# Design review: a nanobody against a cold-shock protein

Target, a cold-shock protein: MATGTVKWFNATKGFGFIQPDAGGADVFVHISAVERAGLRSLADGQKVSYEVEQDRRTGKSSAGNLQAI

Starting nanobody (VHH, 125 residues): QVQLVETGGGLVQAGGSLRLSCAASGRTLSKYLIAWFRQAPGTEREFVALIRRSGSTNYADSVKGRFVISRDNDKNMAYLQMNSLKSEDTAIYYCGAADYDYSGGTLFDEVIDYWGQGTQVTVSS

Computed backbone of the complex, before any changes:
Amino acid sequence: MATGTVKWFNATKGFGFIQPDAGGADVFVHISAVERAGLRSLADGQKVSYEVEQDRRTGKSSAGNLQAI
Amino acid sequence: QVQLVETGGGLVQAGGSLRLSCAASGRTLSKYLIAWFRQAPGTEREFVALIRRSGSTNYADSVKGRFVISRDNDKNMAYLQMNSLKSEDTAIYYCGAADYDYSGGTLFDEVIDYWGQGTQVTVSS
Repeated sequence: MATGTVKWFNATKGFGFIQPDAGGADVFVHISAVERAGLRSLADGQKVSYEVEQDRRTGKSSAGNLQAI
Repeated sequence: QVQLVETGGGLVQAGGSLRLSCAASGRTLSKYLIAWFRQAPGTEREFVALIRRSGSTNYADSVKGRFVISRDNDKNMAYLQMNSLKSEDTAIYYCGAADYDYSGGTLFDEVIDYWGQGTQVTVSS
């Protein structure tokens, strides 16, 4: 489990980025992960917990298991 | 709006080299993260390389050590030098520009705001 702050989220484009509390690269978050968490959208500056999910074939990492905190 | 045009694609033997160019019009490339993606028939488009506004870079594992991305902001150009080419490098190569200066490694293609038309690279054995 990781925690971070939503850097920005664009609901029209369907994605945004989370700035991790632990530092490092911003984490991609797709609107489908937001919807799976029962959230309508994310706001800039919103604090969240999440799991980093990595596709080992592509090396892409994204946020899953989102929760507002 | 920015328009991007890729050039430099073609047929090359395995082990050879090609240099792809990405020319911008309208707005200056210096304002964007620039990335190269590629797509082979029957596959999804995959990330190849990016160069940030700062000049720092990231590469897909499959091309590390063989490909070099660069930019020349004065000429409004970005480049992909492809060395030691393999048959699996055969694809249409796309230049993309993003307003968001992504700080991580592998870039999701959704982040790209402007795409070029693509240029074909074919590597024969």

The site centred on the target's aromatic strand residues Trp8, Phe15, Phe17 and Phe28. Around them lay Lys7, Lys13, a loop from Gly24 to Asp26, and a stretch from Arg57 to Ser62. Numbering is sequential along each chain and follows no antibody scheme.

The starting nanobody engaged this surface through CDR3. Its Tyr100, Tyr102, Phe108, Glu110 and Val111 covered the target's aromatic rings, while its Thr106 lay against target Gly59 and Lys60. Binder Tyr100 and Ser103 hydrogen-bonded to target Asp26, and binder Asp113 formed a salt bridge with target Lys13.

Each round edited the incumbent, the best design up to that point. All structures and binding effects here are computed estimates that experiments would have to confirm.

## Round 1: Y102F

Predicted affinity after Y102F stood below that of the incumbent. Binder Tyr102 had rested against target Phe17, and with phenylalanine the complex could not be modelled reliably. The edit removed only a hydroxyl, which had no identified hydrogen bond to the target, so the contacts did not explain the loss.

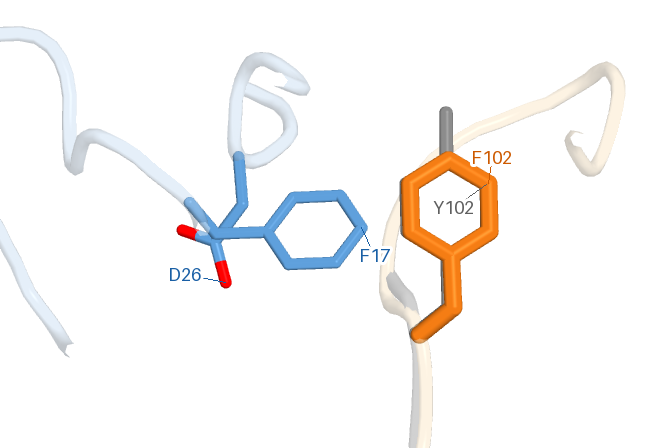
Y102F near target Phe17 and Asp26, with the old side chain gray, the new one orange and the target's residues blue. These views use one predicted model apiece and draw its polar contacts as dashes; the description keeps to bonds found in a majority of the models.

## Round 2: S103N

In terms of predicted binding, S103N was a large improvement over the incumbent. Binder Ser103 had hydrogen-bonded to the backbone of target Asp26. Asparagine kept that bond and also settled against target Ala25 and Asp26. Its longer amide side chain probably filled more space beside the loop while still satisfying the backbone. The edit was carried forward.

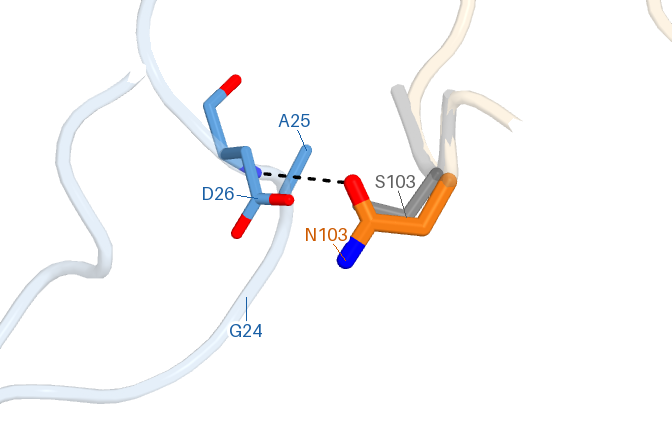
S103N beside target Gly24, Ala25 and Asp26.

## Round 3: Y102N/F108W

Y102N/F108W sharply lowered predicted affinity relative to the incumbent. Binder Tyr102 had touched target Phe17, and binder Phe108 had sat against target Phe28, Lys60 and Ser61. The variant had no dependable binding orientation. Losing the ring at 102 or crowding position 108 with an indole could each have been responsible.

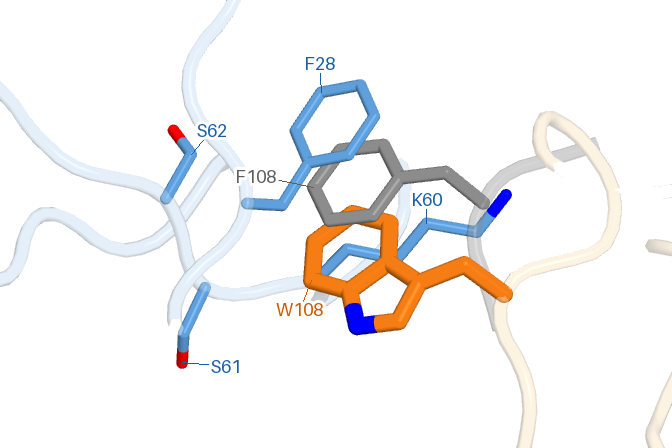
F108W among target Phe28, Lys60, Ser61 and Ser62.

## Round 4: T106N/F108H

With T106N/F108H, the modelled complex seemed more tightly bound. Binder Asn106 retained threonine's contacts with target Gly59 and Lys60 and added a hydrogen bond to the backbone of target Thr58. Binder His108 stayed against target Phe28 and Lys60 and now hydrogen-bonded to the backbone of Ser61. An imidazole offers both a flat face and polar nitrogens, which plausibly suited a spot where an aromatic ring adjoins exposed backbone. Both edits were kept, though their contributions were not separated.

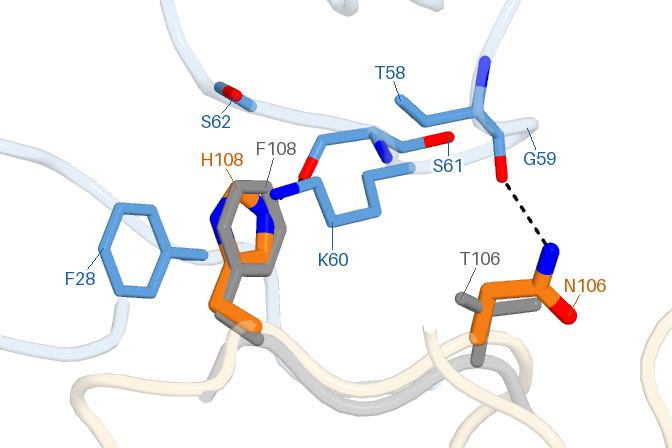
F108H and T106N with target Phe28 and the stretch from Thr58 to Ser62.

## Round 5: N103D/E110Y

Predicted affinity after N103D/E110Y fell far below that of the incumbent. Binder Asn103 had bonded to the backbone of target Asp26, and binder Glu110 had leaned on target Phe15. The new complex was too uncertain to interpret. Aspartate lacks asparagine's hydrogen-bond donor and would bring a negative charge near Asp26, but the bulky tyrosine at 110 may also have mattered.

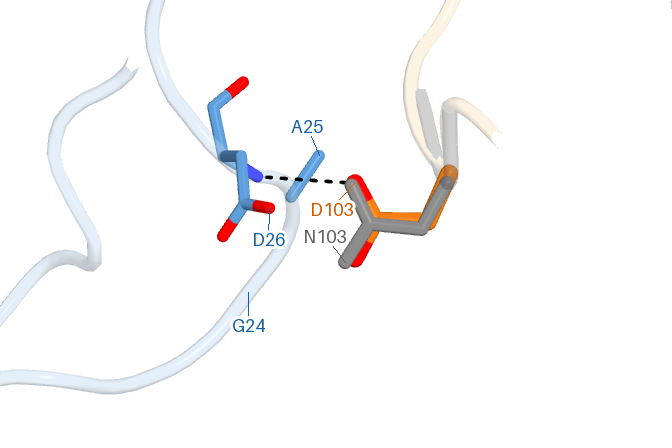
N103D next to target Gly24, Ala25 and Asp26.

## Round 6: N103Y

For predicted binding, N103Y was a large step backward from the incumbent. It replaced the binder amide that had fitted against target Ala25 and Asp26, and no credible docked structure emerged. A tyrosine was probably too large to sit there and reach the same backbone.

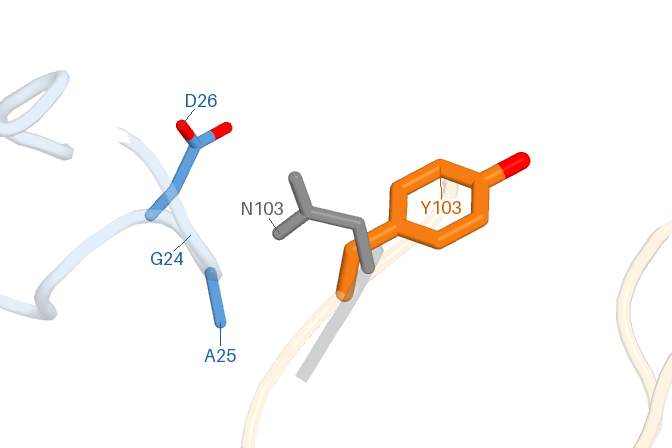
N103Y at the target loop of Gly24, Ala25 and Asp26.

## Round 7: N103V

N103V greatly lowered the binder's computed affinity relative to the incumbent, and its placement on the target became uncertain. Valine is compact, so bulk alone was an unlikely explanation. It branches close to the main chain and cannot make the side-chain hydrogen bond to target Asp26 that serine and asparagine had shared, which suggested a need for polarity as well as fit.

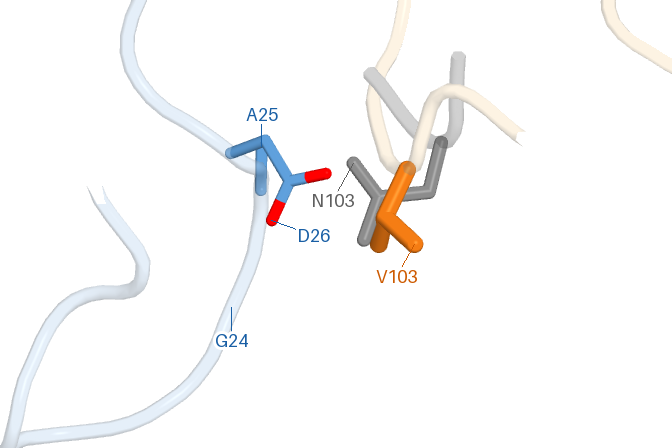
N103V alongside target Gly24, Ala25 and Asp26.

## Round 8: R53K/D99E/N106V

With R53K/D99E/N106V, the complex was predicted to be more tightly bound. Binder positions 53, in CDR2, and 99, in CDR3, made no lasting contact with the target before or after their charge-preserving edits. Binder Val106 stayed against target Gly59 and Lys60 but gave up the hydrogen bond to Thr58, so that bond appeared dispensable. The contacts did not account for the gain, and no single edit could be credited. All three were carried forward.

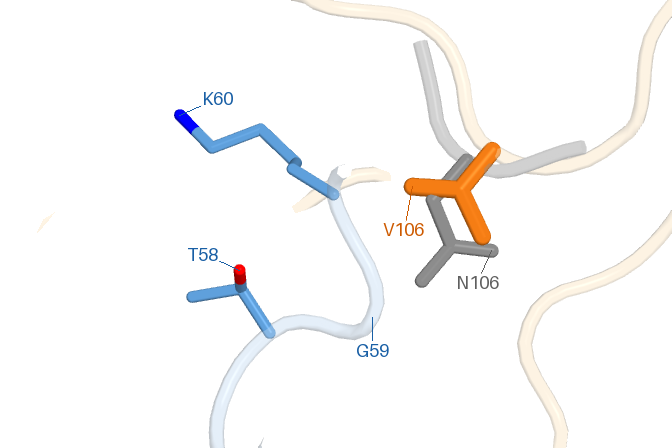
N106V beside target Thr58, Gly59 and Lys60.

## Round 9: N103R/V106H/H108Q

Expected affinity after N103R/V106H/H108Q stood well below that of the incumbent. The edits disturbed the binder's hold on the target's Asp26 loop, on Gly59 and Lys60, and on Phe28 and Ser61. No trustworthy arrangement was found. Arginine was a long substitute at 103, histidine enlarged 106 and glutamine removed the ring at 108, so the cause remained open.

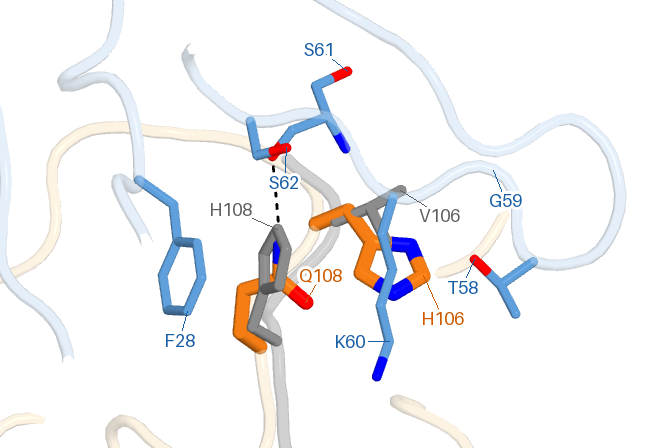
H108Q and V106H near target Phe28 and Thr58 through Ser62.

## Round 10: D113Y

In terms of computed binding, D113Y was a major setback from the incumbent. Binder Tyr113 still touched target Lys13, but the salt bridge was gone, and binder Val111 lost contact with target Phe28. The charge pair may therefore have both attracted the target and steadied this end of CDR3.

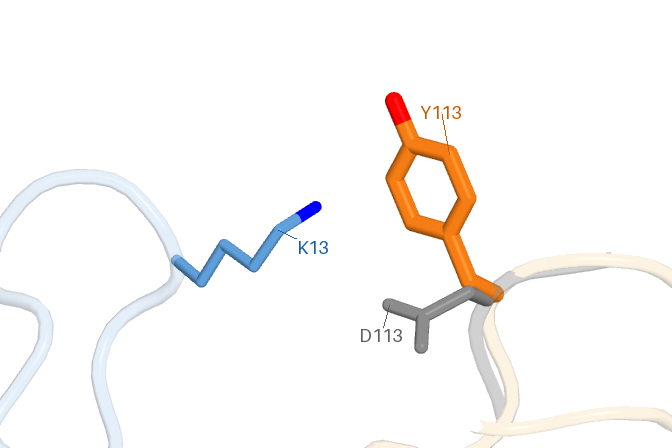
D113Y next to target Lys13.

## Round 11: Y100L/E110K

Y100L/E110K lowered predicted affinity steeply relative to the incumbent. Binder Tyr100 had lain against target Trp8 and Phe17 and bonded to Asp26, while binder Glu110 by now touched both Phe15 and Phe28 of the target. The variant could not be positioned with confidence. Either the missing ring or the reversed charge, at a site bordered by lysines, might have caused this.

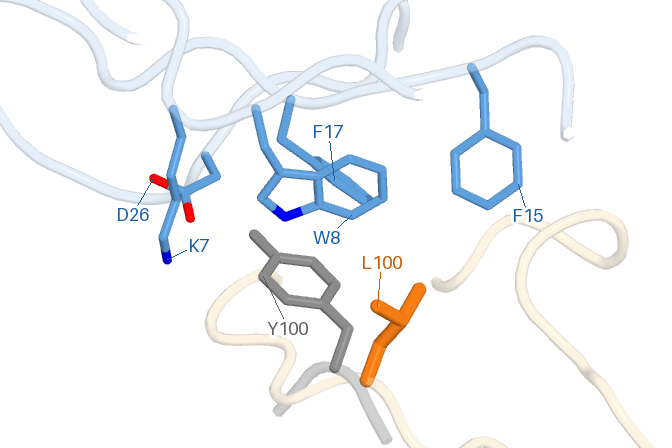
Y100L among target Lys7, Trp8, Phe15, Phe17 and Asp26.

## Round 12: Y100G

With Y100G, the modelled complex seemed much more loosely bound. Glycine kept none of the binder tyrosine's contacts with target Trp8, Phe17 and Asp26. Binder Asn103 also lost its fit against target Ala25 and Asp26 and its side-chain hydrogen bond, making a bond between the two backbones at Asp26 instead. The ring at 100 apparently helped to position the nearby loop as well as covering the target.

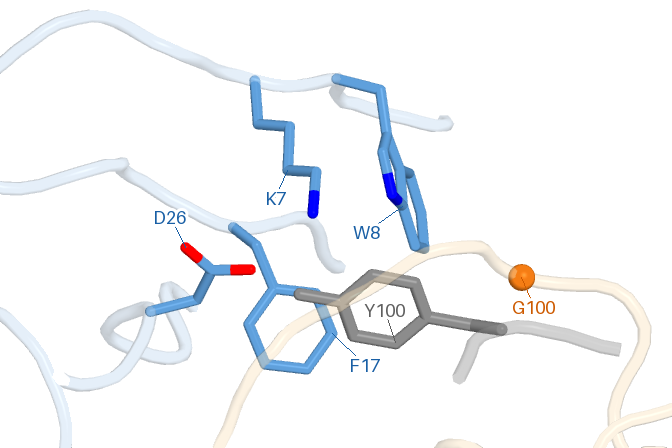
Y100G with target Lys7, Trp8, Phe17 and Asp26.

## Round 13: Y100F/L107I

Predicted affinity after Y100F/L107I stood about level with that of the incumbent. Binder Phe100 lost the hydrogen bond to target Asp26, but remained against Trp8 and Phe17 and also met Lys7. Binder Leu107 had only grazed target Lys60, and isoleucine made no consistent contact. Set beside the glycine result, this suggested that the ring at 100 mattered more than its hydroxyl. Neither edit was kept.

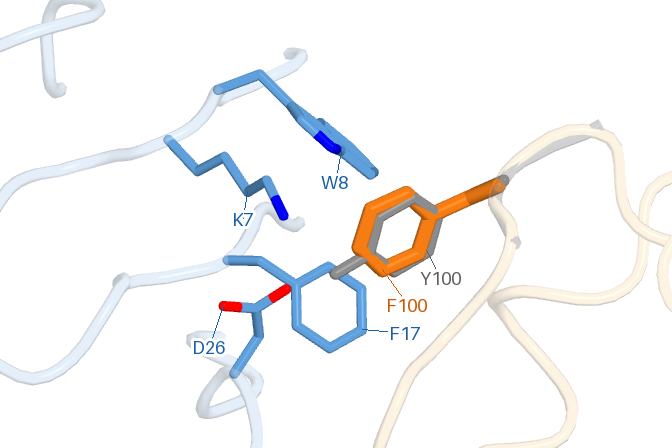
Y100F near target Lys7, Trp8, Phe17 and Asp26.

## Round 14: Y100L/N103E

For predicted binding, Y100L/N103E was a large step down from the incumbent, and it yielded no reliable complex. Leucine removed the binder's flat ring from target Trp8 and Phe17, while glutamate put an acid where the amide had met target Asp26. Both were plausible liabilities, and the round could not distinguish them.

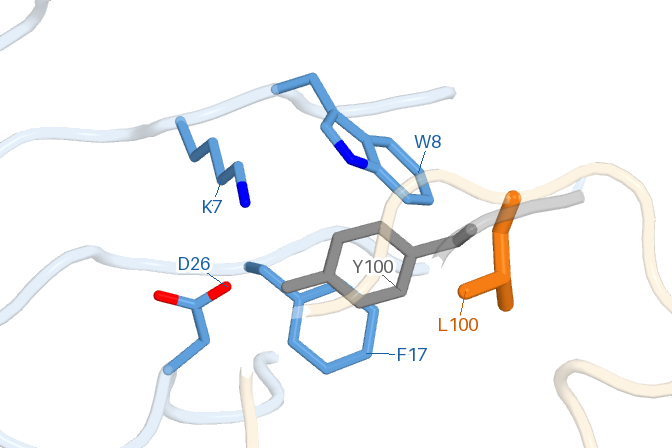
Y100L facing target Lys7, Trp8, Phe17 and Asp26.

## Round 15: N103K/V106Y

N103K/V106Y strongly lowered expected affinity relative to the incumbent. Binder Lys103 held target Asp26 only through a bond between backbones, with no salt bridge and none of asparagine's close fit. Binder Tyr106 reached target Thr58 in addition to Gly59 and Lys60. The loss at 103 may have outweighed that wider contact, although the tyrosine could have been unfavorable itself.

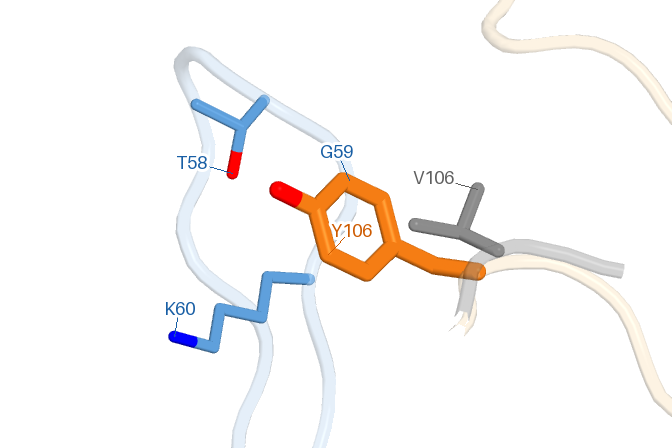
V106Y along target Thr58, Gly59 and Lys60.

## Round 16: V106T

With V106T, the modelled complex seemed about as tightly bound as the incumbent. Threonine, the binder's original residue here, touched target Gly59 and Lys60 just as valine had. The two are nearly the same shape, so polarity seemed to matter little between them. The incumbent kept its valine.

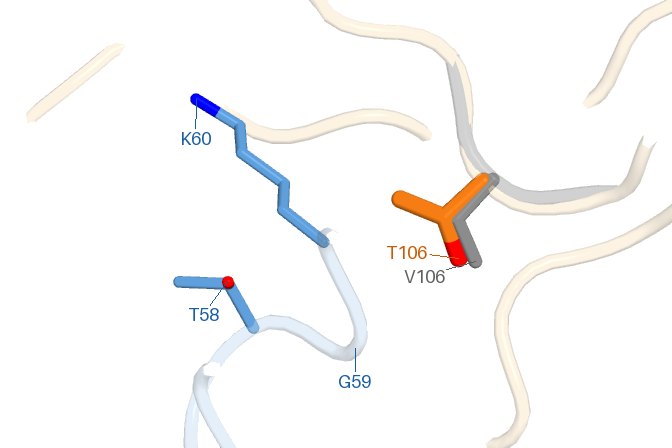
V106T against target Thr58, Gly59 and Lys60.

## Round 17: N103Y/G104V/E110K

Predicted affinity after N103Y/G104V/E110K stood far below that of the incumbent, and the binding geometry was unresolved. Binder Gly104 had only brushed target Ala25, and valine may have stiffened the loop there. Lysine reversed the binder's charge beside target Phe15 and Phe28. Since N103Y alone had already caused a large predicted loss, little could be inferred about the other two edits.

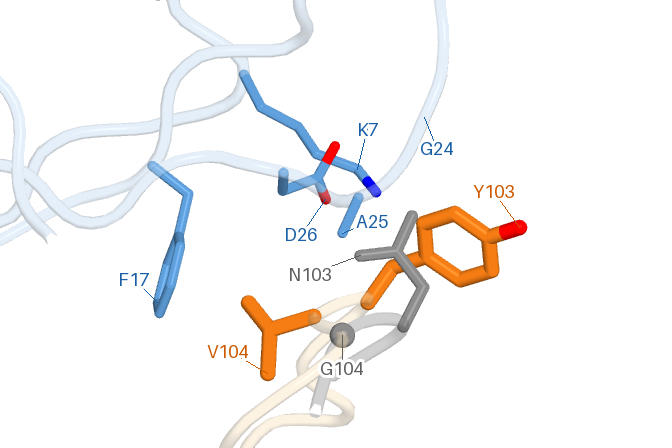
N103Y and G104V near target Lys7, Phe17, Gly24, Ala25 and Asp26.

## The resulting design

The best design overall came from round 8 and differed from the start by R53K/D99E/S103N/T106V/F108H.

Its sequence: QVQLVETGGGLVQAGGSLRLSCAASGRTLSKYLIAWFRQAPGTEREFVALIRKSGSTNYADSVKGRFVISRDNDKNMAYLQMNSLKSEDTAIYYCGAAEYDYNGGVLHDEVIDYWGQGTQVTVSS

It was predicted to bind far better than the starting nanobody, with a confidently modelled interface. Besides the CDR3 contacts, that model showed a salt bridge between the binder's framework Glu44 and target Arg57, which no round tested.

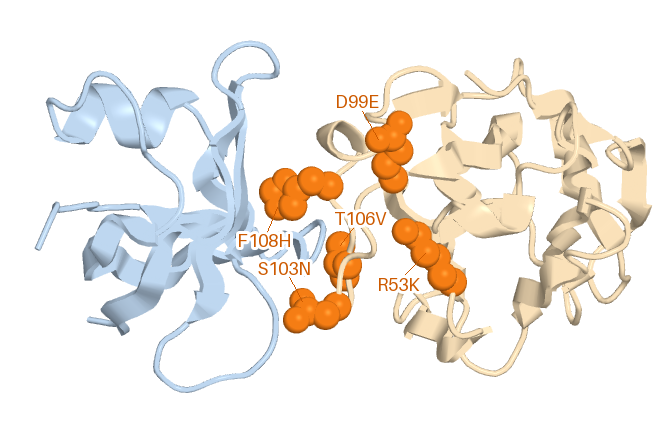
The whole final complex, with the target pale blue, the binder pale orange and the side chains that differ from the start as orange spheres.

## What this target wants from a binder

The predictions favored a CDR3 that covered the target's aromatic face and made polar contacts around its rim. Binder position 100 was best served by an aromatic ring against target Trp8 and Phe17, with phenylalanine apparently an adequate substitute for tyrosine. At binder 102, tyrosine was preferred to phenylalanine beside target Phe17. Binder 103 favored a small, neutral hydrogen-bonding side chain at the backbone of target Asp26, and asparagine there gave the only gain traced to a single edit.

At binder 106, compact valine or threonine suited target Gly59 and Lys60. Histidine at binder 108 combined ring contact at target Phe28 with a backbone bond to Ser61, though its benefit was never isolated. Binder Glu110 and Val111 covered target Phe15 and Phe28, but Glu110 was changed only in combinations and Val111 not at all. Binder 113 favored an acid paired with target Lys13.

The predictions argued against stripping the ring from binder 100, placing bulky or hydrophobic residues at 103, and trading the salt bridge at 113 for aromatic contact. Charged residues at 103 and replacements of Glu110 also warrant caution, since every variant carrying one was predicted to bind much worse, though always alongside other edits.